How does a small helical protein grip a surface where greasy side chains sit side by side with charged ones? It has to cover methionines, leucines and phenylalanines without stranding the neighbouring glutamates and lysines away from water. That was the problem posed by this largely helical site on a YbaB/EbfC family DNA-binding protein from Actinomycetes.

The target sequence was: MVDVMGRTPEEFEEMLNAQIAEAERKAAAMNEFVATLESARVTGFDSRREVEVEVNQEGTMTRVSIDDEALEGSTSDLEEAIMEAYSDAGKNMSRFLREQGHRQFGGGDSAMGEFVDQISSRLEQLGR

The starting design, a 63-residue minibinder, was: SSDEEIDRRLDLYEQLKALFGAMAFLADALSAPDDSPRDEIDLLRRFRDRLNSFVERLRELAR

Predicted complex (target, then binder):
């Protein structure tokens, strides 16, 4: 007996099982990407590498480290160094997430690739 | 029967296809100007949870 598409029951079962396996692979990739995103921490520096800023995937500063050398200038110099380090951390996080999205989803025209690109583009604007 | 099991799997597969299509819609909606990284991440978590739920239902059918 064949279905409306001319397939035997066995051919239909094989097609269905292949589609289920594909859904399972997509679910596994999504789970891994979300876990990576939620645990991601990256740092950036000012041009003199005297200030280090750590950010998470939301762009929140989770740590700031300031070397004594950074305190030798004006407060305006220090403020600028902090903003530079924050901007650099955002760019580094954007790069990290683009790399992870490409690894997990192939980097093609997938909706997930576009979603990762949108998040990454916003992270590139941190500190501006 | 096998026919009934295949029918149930097809129903769930069609729901998964609709969920993947909804993900593409969500990506387009995130082009809207009033989004933030937190809102985007929450939508991603919601989609993950839906996807896992439907995969679990498919696994139940495979038993």
């Amino acid at each position: 007996m064949v279905d409306v598409m001319g397939r035997t029951p066995e051919e239909f079962e094989e097609m269905l099982n292949a589609q289920i396996a594909e859904a399972e692979r997509k679910a596994a990739a999504m789970n891994e990407f979300v876990a990576t995103l939620e645990s991601a921490r990256v740092t950036g520096f000012d041009s003199r590498r005297e200030v280090e800023v750590e950010v998470n995937q939301e762009g929140t500063m989770t740590r700031v480290s300031i070397d004594d050398e950074a305190l030798e200038g004006s407060t305006s110099d220090l403020e600028e160094a902090i903003m530079e380090a924050y901007s650099d951390a955002g760019k580094n996080m954007s790069r990290f997430l683009r790399e992870q999205g490409h690894r997990q989803f192939g980097g093609g025209d997938s909706a997930m690739g576009e979603f990762v690109d949108q998040i990454s583009s916003r992270l590139e604007q941190l500190g501006r | 029967s096998s026919d009934e099991e295949i029918d149930r799997r097809l129903d769930l597969y069609e729901q998964l296809k609709a969920l993947f299509g909804a993900m593409a819609f969500l990506a387009d909606a995130l082009s809207a100007p009033d989004d933030s990284p937190r809102d985007e991440i929450d939508l991603l978590r919601r989609f993950r949870d839906r996807l896992n739920s439907f995969v679990e239902r498919l696994r139940e059918l495979a038993r």

Every structure and binding effect here was predicted by a model, and none is an experimental finding. The binder began with its first helix against target residues such as Phe12, Leu16 and Met112, and its second running along the target from Ile20 to Glu38. Each variant carried a pair of binder edits and was compared with the current lead, so neither edit could claim the result alone.

We begin with Leu26 to Phe in the first helix and Ile41 to Met in the second. Leu26 had no stable partner, while Ile41 rested on the target's Leu37, Gln57 and Glu58. For this variant, the predicted strength of binding grew, and it became the current lead. Met41 kept Leu37 and Gln57, and Phe26 found no lasting contact. The pose shifted, however, and the binder's Asp28 no longer sat near the target's Glu114, which may have relieved repulsion.

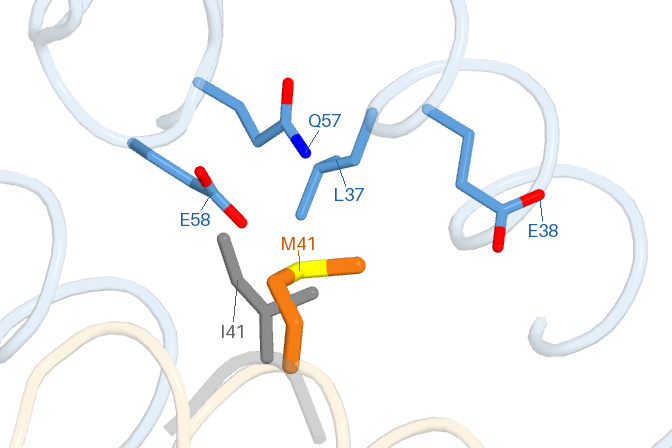
Ile41 to Met by Leu37, Gln57 and Glu58, with the old side chain gray, the new one orange and target residues blue. The close-ups each come from a single predicted structure, whose polar contacts are dashed; the text goes by what most predictions agree on, which may be fewer bonds.

Next came Arg9 to Lys and Asn52 to Met. Arg9 touched the target's Asp3 and Pro9 and hydrogen-bonded to its Arg7 backbone; Asn52 hydrogen-bonded to target Asn31. With these edits in place, the binder was predicted to bind more loosely. No reliable pose emerged. Lysine keeps the charge but lacks arginine's broad array of donors, and methionine is a poor stand-in for an amide, so either bond may have suffered.

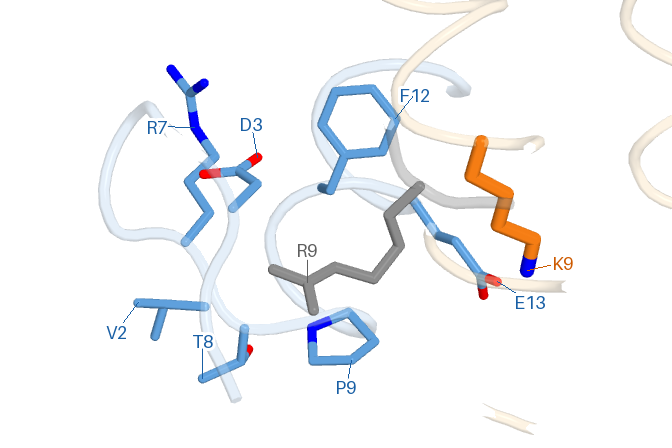
Arg9 to Lys, laid onto the earlier pose near target Asp3, Arg7 and Pro9.

Tyr13 to Arg was paired with Leu58 to Tyr. Tyr13 lay against the target's Met5 and Phe12, and Leu58 against its Ile20. The binder bearing these edits was modelled to stick far worse than the current lead. Its placement was uncertain, but both edits put more polar groups at hydrophobic contacts, a plausible cost.

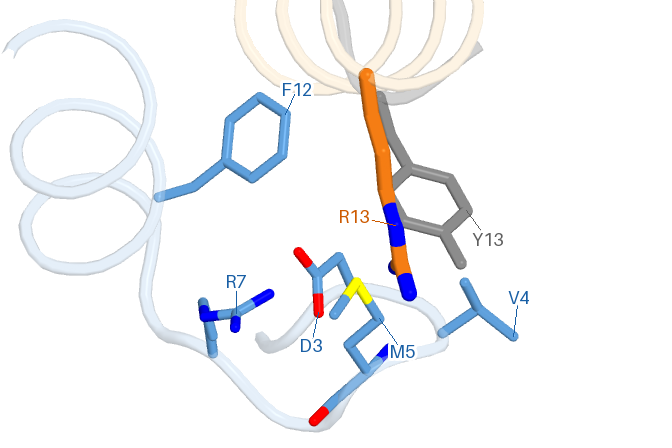
Tyr13 to Arg, laid onto the earlier pose near target Met5 and Phe12.

Another variant combined Ser31 to Asn with Leu44 to Met. Ser31 hydrogen-bonded to the target's Glu114, and Leu44 nestled among its Met30, Phe33, Val34, Met112 and Phe115. The computed binding was essentially unaltered, and the lead stood. Asn31 only grazed the target, while Met44 traded Met112 for Leu37. A flexible hydrophobic chain apparently filled this pocket about as well as leucine.

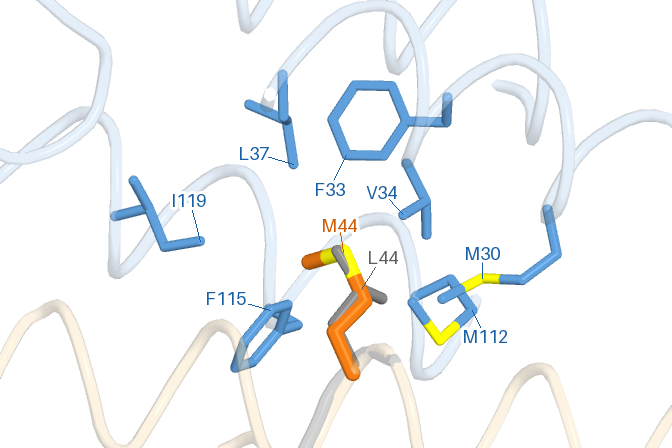
Leu44 to Met among target Met30, Phe33, Val34, Leu37, Met112 and Phe115.

Then came Arg9 to Leu with Arg48 to Tyr. Arg9 still held the target's N-terminal loop, and Arg48 stretched across target Met30, Asn31 and Val34. For this variant, the expected strength of binding shrank sharply. The model gave no trustworthy pose. Leucine's side chain cannot hydrogen-bond, and a rigid ring may not follow the path of an arginine.

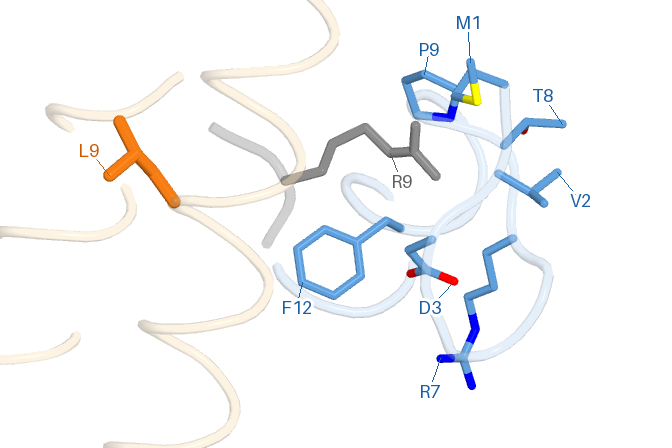
Arg9 to Leu, laid onto the earlier pose near target Asp3, Arg7 and Pro9.

Arg9 to Ala, at the same loop contact, came with Val55 to Trp, where valine sat on the target's Ala23 and Glu24. So edited, the binder was predicted to bind much more loosely. Without a dependable pose, we can only suspect that alanine fell short of the loop or that tryptophan crowded the target helix.

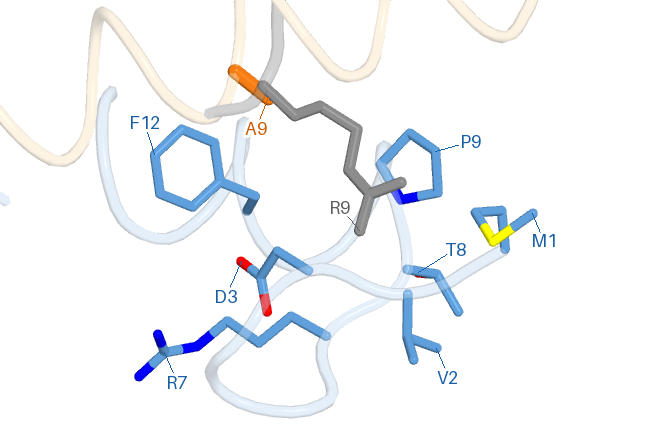
Arg9 to Ala, laid onto the earlier pose near target Asp3, Arg7 and Pro9.

Glu5 to Val was tried with Arg9 to Ile. The binder's Glu5 sat near the like-charged target Glu13, and Arg9 was bonded to the loop. This binder was expected to stick worse than the current lead. Its pose was unresolved. Any relief from repulsion was perhaps outweighed by losing arginine, or by placing beta-branched residues in a helix.

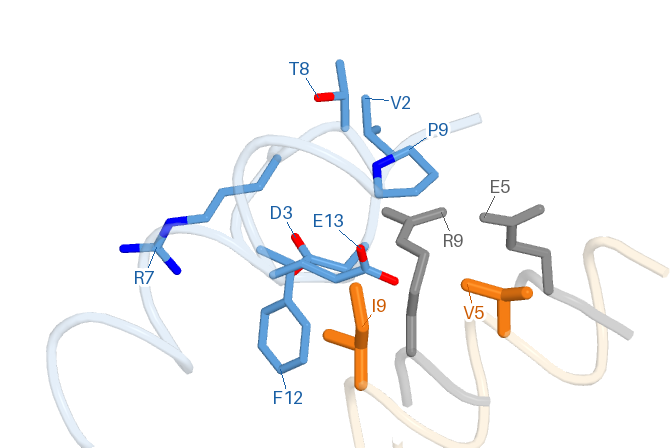
Glu5 to Val and Arg9 to Ile, laid onto the earlier pose near target Arg7, Pro9 and Glu13.

Farther along the first helix came Met23 to Glu and Ser31 to His. Met23 just brushed the target's Lys26, and Ser31 had its bond to Glu114. The computation gave much tighter binding, and this variant became the current lead. Glu23 only skimmed target Ala111 and His31 had no persistent partner, so their own contacts did not explain the gain. Nearby, though, the binder's Phe26, Ala29 and Leu30 gained packing on target Met112, Phe115 and Glu114, respectively, suggesting that this stretch seated better.

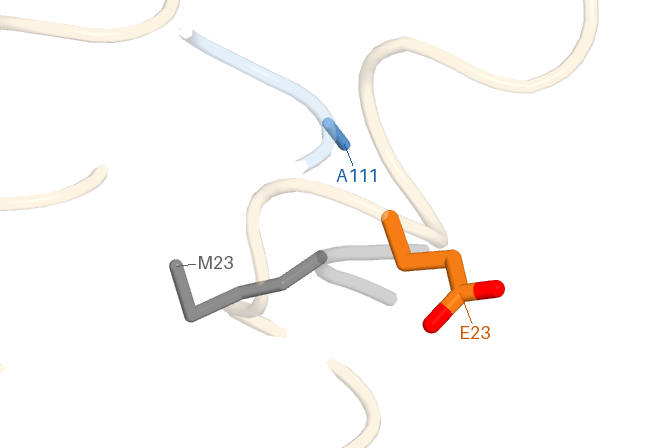
Met23 to Glu near target Ala111, with the old binder laid onto the new pose.

On that lead, Leu10 to Met was joined by Glu40 to Leu. Leu10 touched the target's Phe12; Glu40 leaned on its Phe115 and Ile119 and formed a salt bridge with Arg122. For this variant, the predicted strength of binding persisted, and the lead was kept. Met10 added target Met15, and Leu40 gave up the bridge but added Gln118. Extra packing may have offset the lost charge pair.

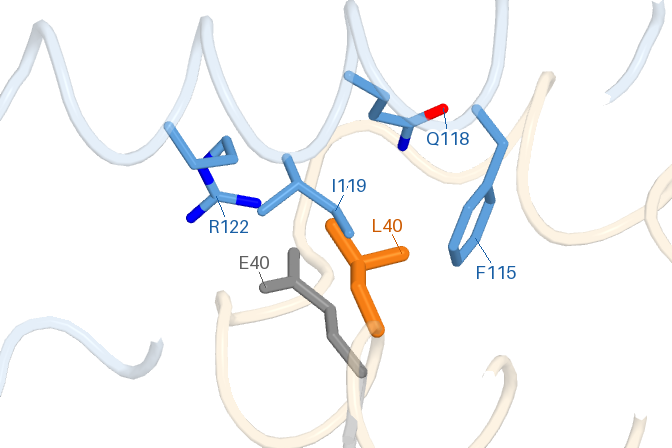
Glu40 to Leu by target Phe115, Gln118, Ile119 and Arg122.

Ile6 to Leu came with Phe26 to Met. Ile6 touched the target's Pro9, and Phe26 covered its Met112 and Phe115. With both changes, the binder was modelled to bind more loosely. Leu6 added target Thr8 and Phe12, and Met26 added Ala111, yet the binder's Leu30 and Arg38 lost hydrogen bonds to target Gln118. The phenyl ring may have helped hold that region in place.

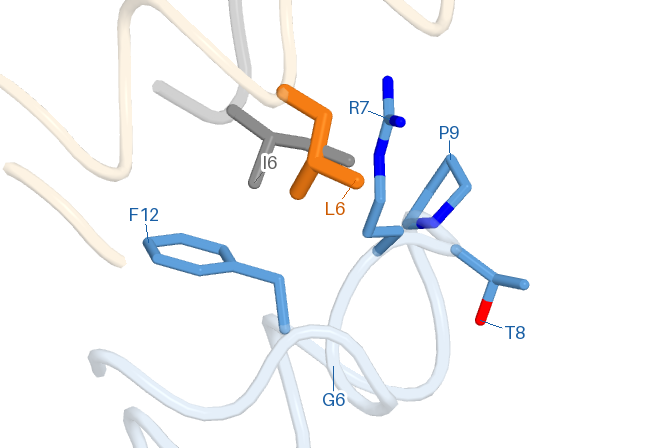
Ile6 to Leu by target Thr8, Pro9 and Phe12.

In the second helix, Phe54 to Tyr accompanied Leu58 to Phe. The old residues rested on the target's Ala23 and Ile20, respectively. The binder bearing these edits was predicted to stick worse than the current lead. Tyr54 lost steady contact, while Phe58 spread onto target Leu16, which the binder's Leu61 no longer touched. The larger rings possibly disturbed a close fit.

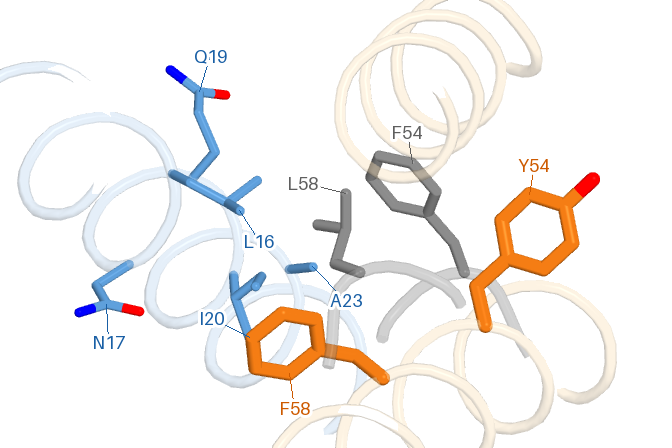
Phe54 to Tyr and Leu58 to Phe by target Leu16, Ile20 and Ala23.

Next were Phe26 to Tyr, at the contact with target Met112 and Phe115, and Ala62 to Gln, where alanine touched target Leu16. The computed binding was far weaker. Gln62 hydrogen-bonded to target Asn17 and reached Ile20, but Tyr26 had no stable contact. Its hydroxyl was probably ill suited to that hydrophobic patch.

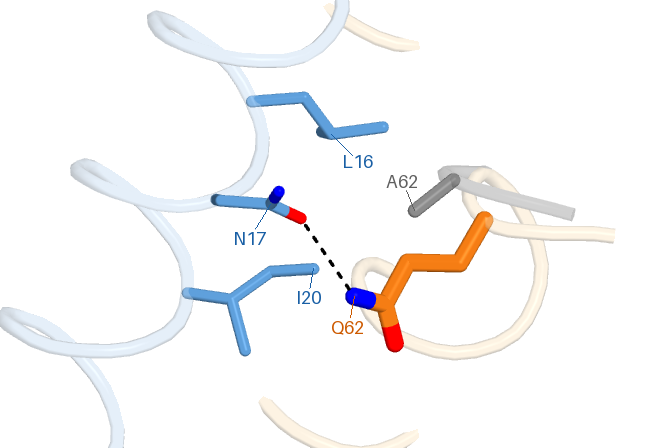
Ala62 to Gln by target Leu16, Asn17 and Ile20.

Met41 to Thr was combined with Phe47 to Leu. Met41 now spanned the target's Leu37, Gln57 and Glu58, and Phe47 lay on its Met30. For this variant, the modelled strength of binding fell steeply. Thr41 retained only Leu37, and Leu47 scarcely reached Met30. Both side chains seemed too short, and the binder's Phe26 and Ala29 also let go of target Phe115.

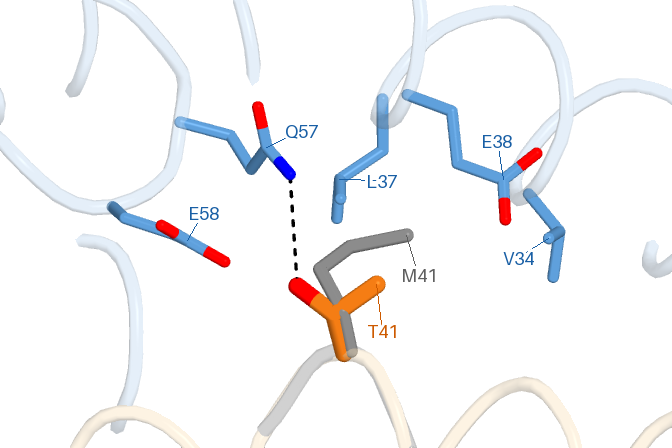
Met41 to Thr by target Leu37, Gln57 and Glu58.

Then came Arg9 to Gln and Leu30 to Ala. In this lead Arg9 rested on the target's Phe12, while Leu30 covered its Ala111, Glu114 and Phe115 and made a backbone hydrogen bond to Gln118. Thus altered, the binder was expected to bind more loosely. Gln9 kept Phe12, but Ala30 merely brushed Gln118, which pointed to lost packing as the likelier cause.

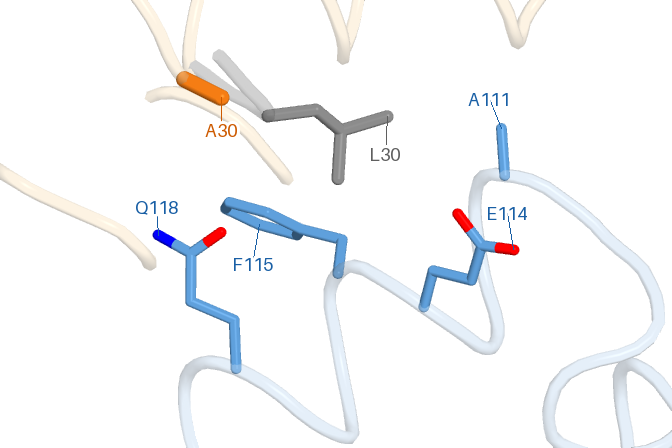
Leu30 to Ala by target Ala111, Glu114, Phe115 and Gln118.

The same positions, with the same starting contacts, then received Arg9 to Val and Leu30 to Arg. This binder was predicted to stick worse than the current lead. Val9 stayed on target Phe12, whereas Arg30 only grazed target Glu114 and formed no salt bridge. An opposite charge nearby apparently could not replace leucine's fit.

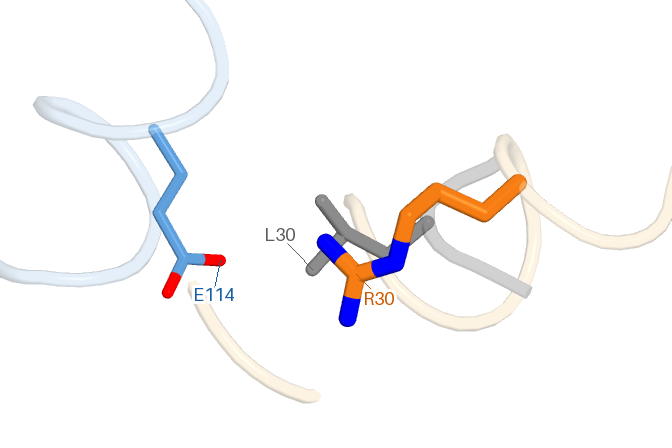
Leu30 to Arg near target Glu114, with the old binder laid onto the new pose.

Leu30 to Phe was paired with Leu44 to Tyr. Both leucines touched the target's Phe115, with Leu44 also against its Met30, Phe33 and Met112. The calculation gave far weaker binding. Phe30 kept only Phe115, while Tyr44 held its neighbours and added Leu37. Extra bulk, and a hydroxyl in a greasy pocket, may have spoiled the fit.

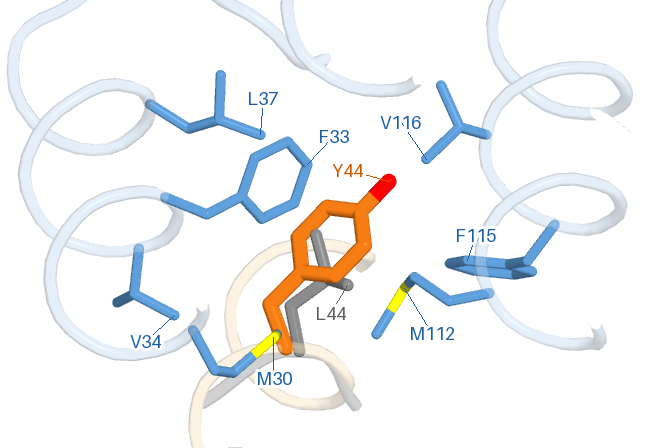
Leu44 to Tyr among target Met30, Phe33, Leu37, Met112 and Phe115.

Arg9 to Leu and Val55 to Trp were next tried together. Arg9 touched the target's Phe12, and Val55 its Ala23 and Glu24. For this variant, the predicted strength of binding dropped greatly. Leu9 kept Phe12 and Trp55 added Ile20, but the binder's Arg59 lost its salt bridge to target Glu24 and Leu61 left target Leu16. Tryptophan probably wedged the helices apart, in keeping with its earlier showing.

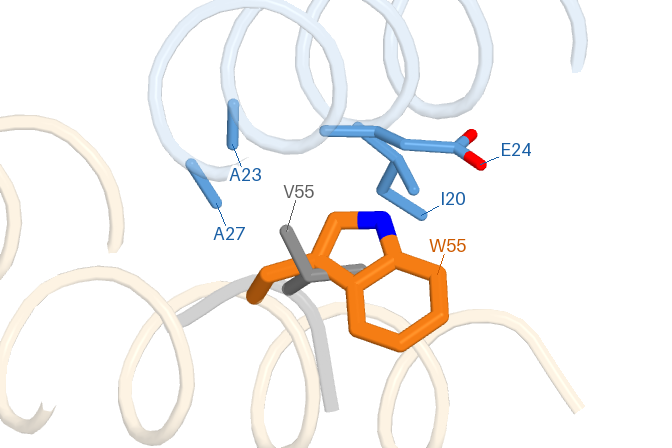
Val55 to Trp by target Ile20, Ala23 and Glu24.

Ala27 to Ile came with Phe47 to Tyr. Ala27 had no regular partner, and Phe47 lay on the target's Met30. With these edits, the binder was predicted to bind more tightly, and it became the current lead. Ile27 reached target Ala111, while Tyr47 kept Met30 and hydrogen-bonded to target Lys26. This hydroxyl had a partner, which likely helped. The pose also shifted, giving the binder's Arg8 a salt bridge to target Glu13 and Arg9 a bond to the target's Val4 backbone.

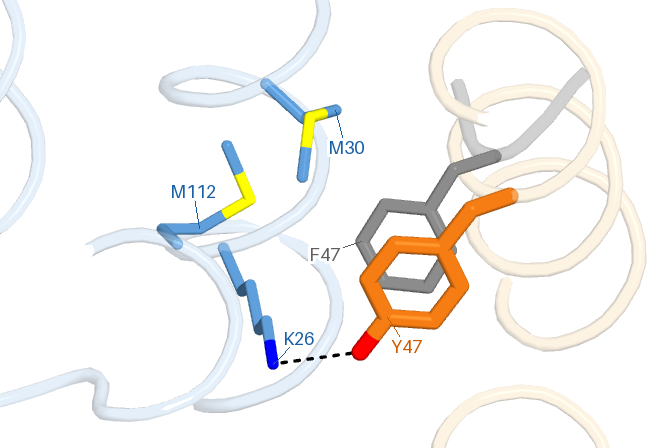
Phe47 to Tyr by target Lys26 and Met30.

That variant was the best overall, with far stronger predicted binding than the start. It carried Met23 to Glu, Leu26 to Phe, Ala27 to Ile, Ser31 to His, Ile41 to Met and Phe47 to Tyr. In its confidently modelled interface, Glu23 now formed a salt bridge with target Lys26, and His31 hydrogen-bonded to target Glu114.

Its sequence was: SSDEEIDRRLDLYEQLKALFGAEAFFIDALHAPDDSPRDEMDLLRRYRDRLNSFVERLRELAR

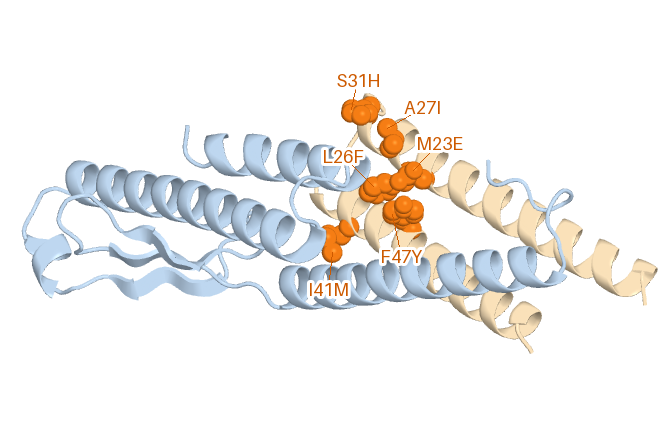
The final complex, with the target pale blue, the binder pale orange and side chains changed from the start as orange spheres.

So what did this target want? With the caution that edits came in pairs, the predictions favored a well-fitted hydrophobic centre: Phe26, Ile27 and Leu30 on the target's Ala111 to Phe115 stretch, leucine or methionine at 44 in the pocket by target Phe33, and a long Met41 reaching target Leu37 and Gln57. Around it, they favored polar groups with partners, such as Glu23 and Tyr47 at target Lys26, His31 at Glu114 and Arg59 at Glu24, though the bridge from Glu40 seemed replaceable. They also favored keeping Arg9 by the N-terminal loop, since every variant replacing it fared worse, and the compact Val55 and Leu58 along the target helix. The changes to avoid, by these predictions, were shorter side chains at binder positions 30, 41 and 47, charge at 30, tyrosine at 26 or 44, and bulky rings at 30, 55 or 58.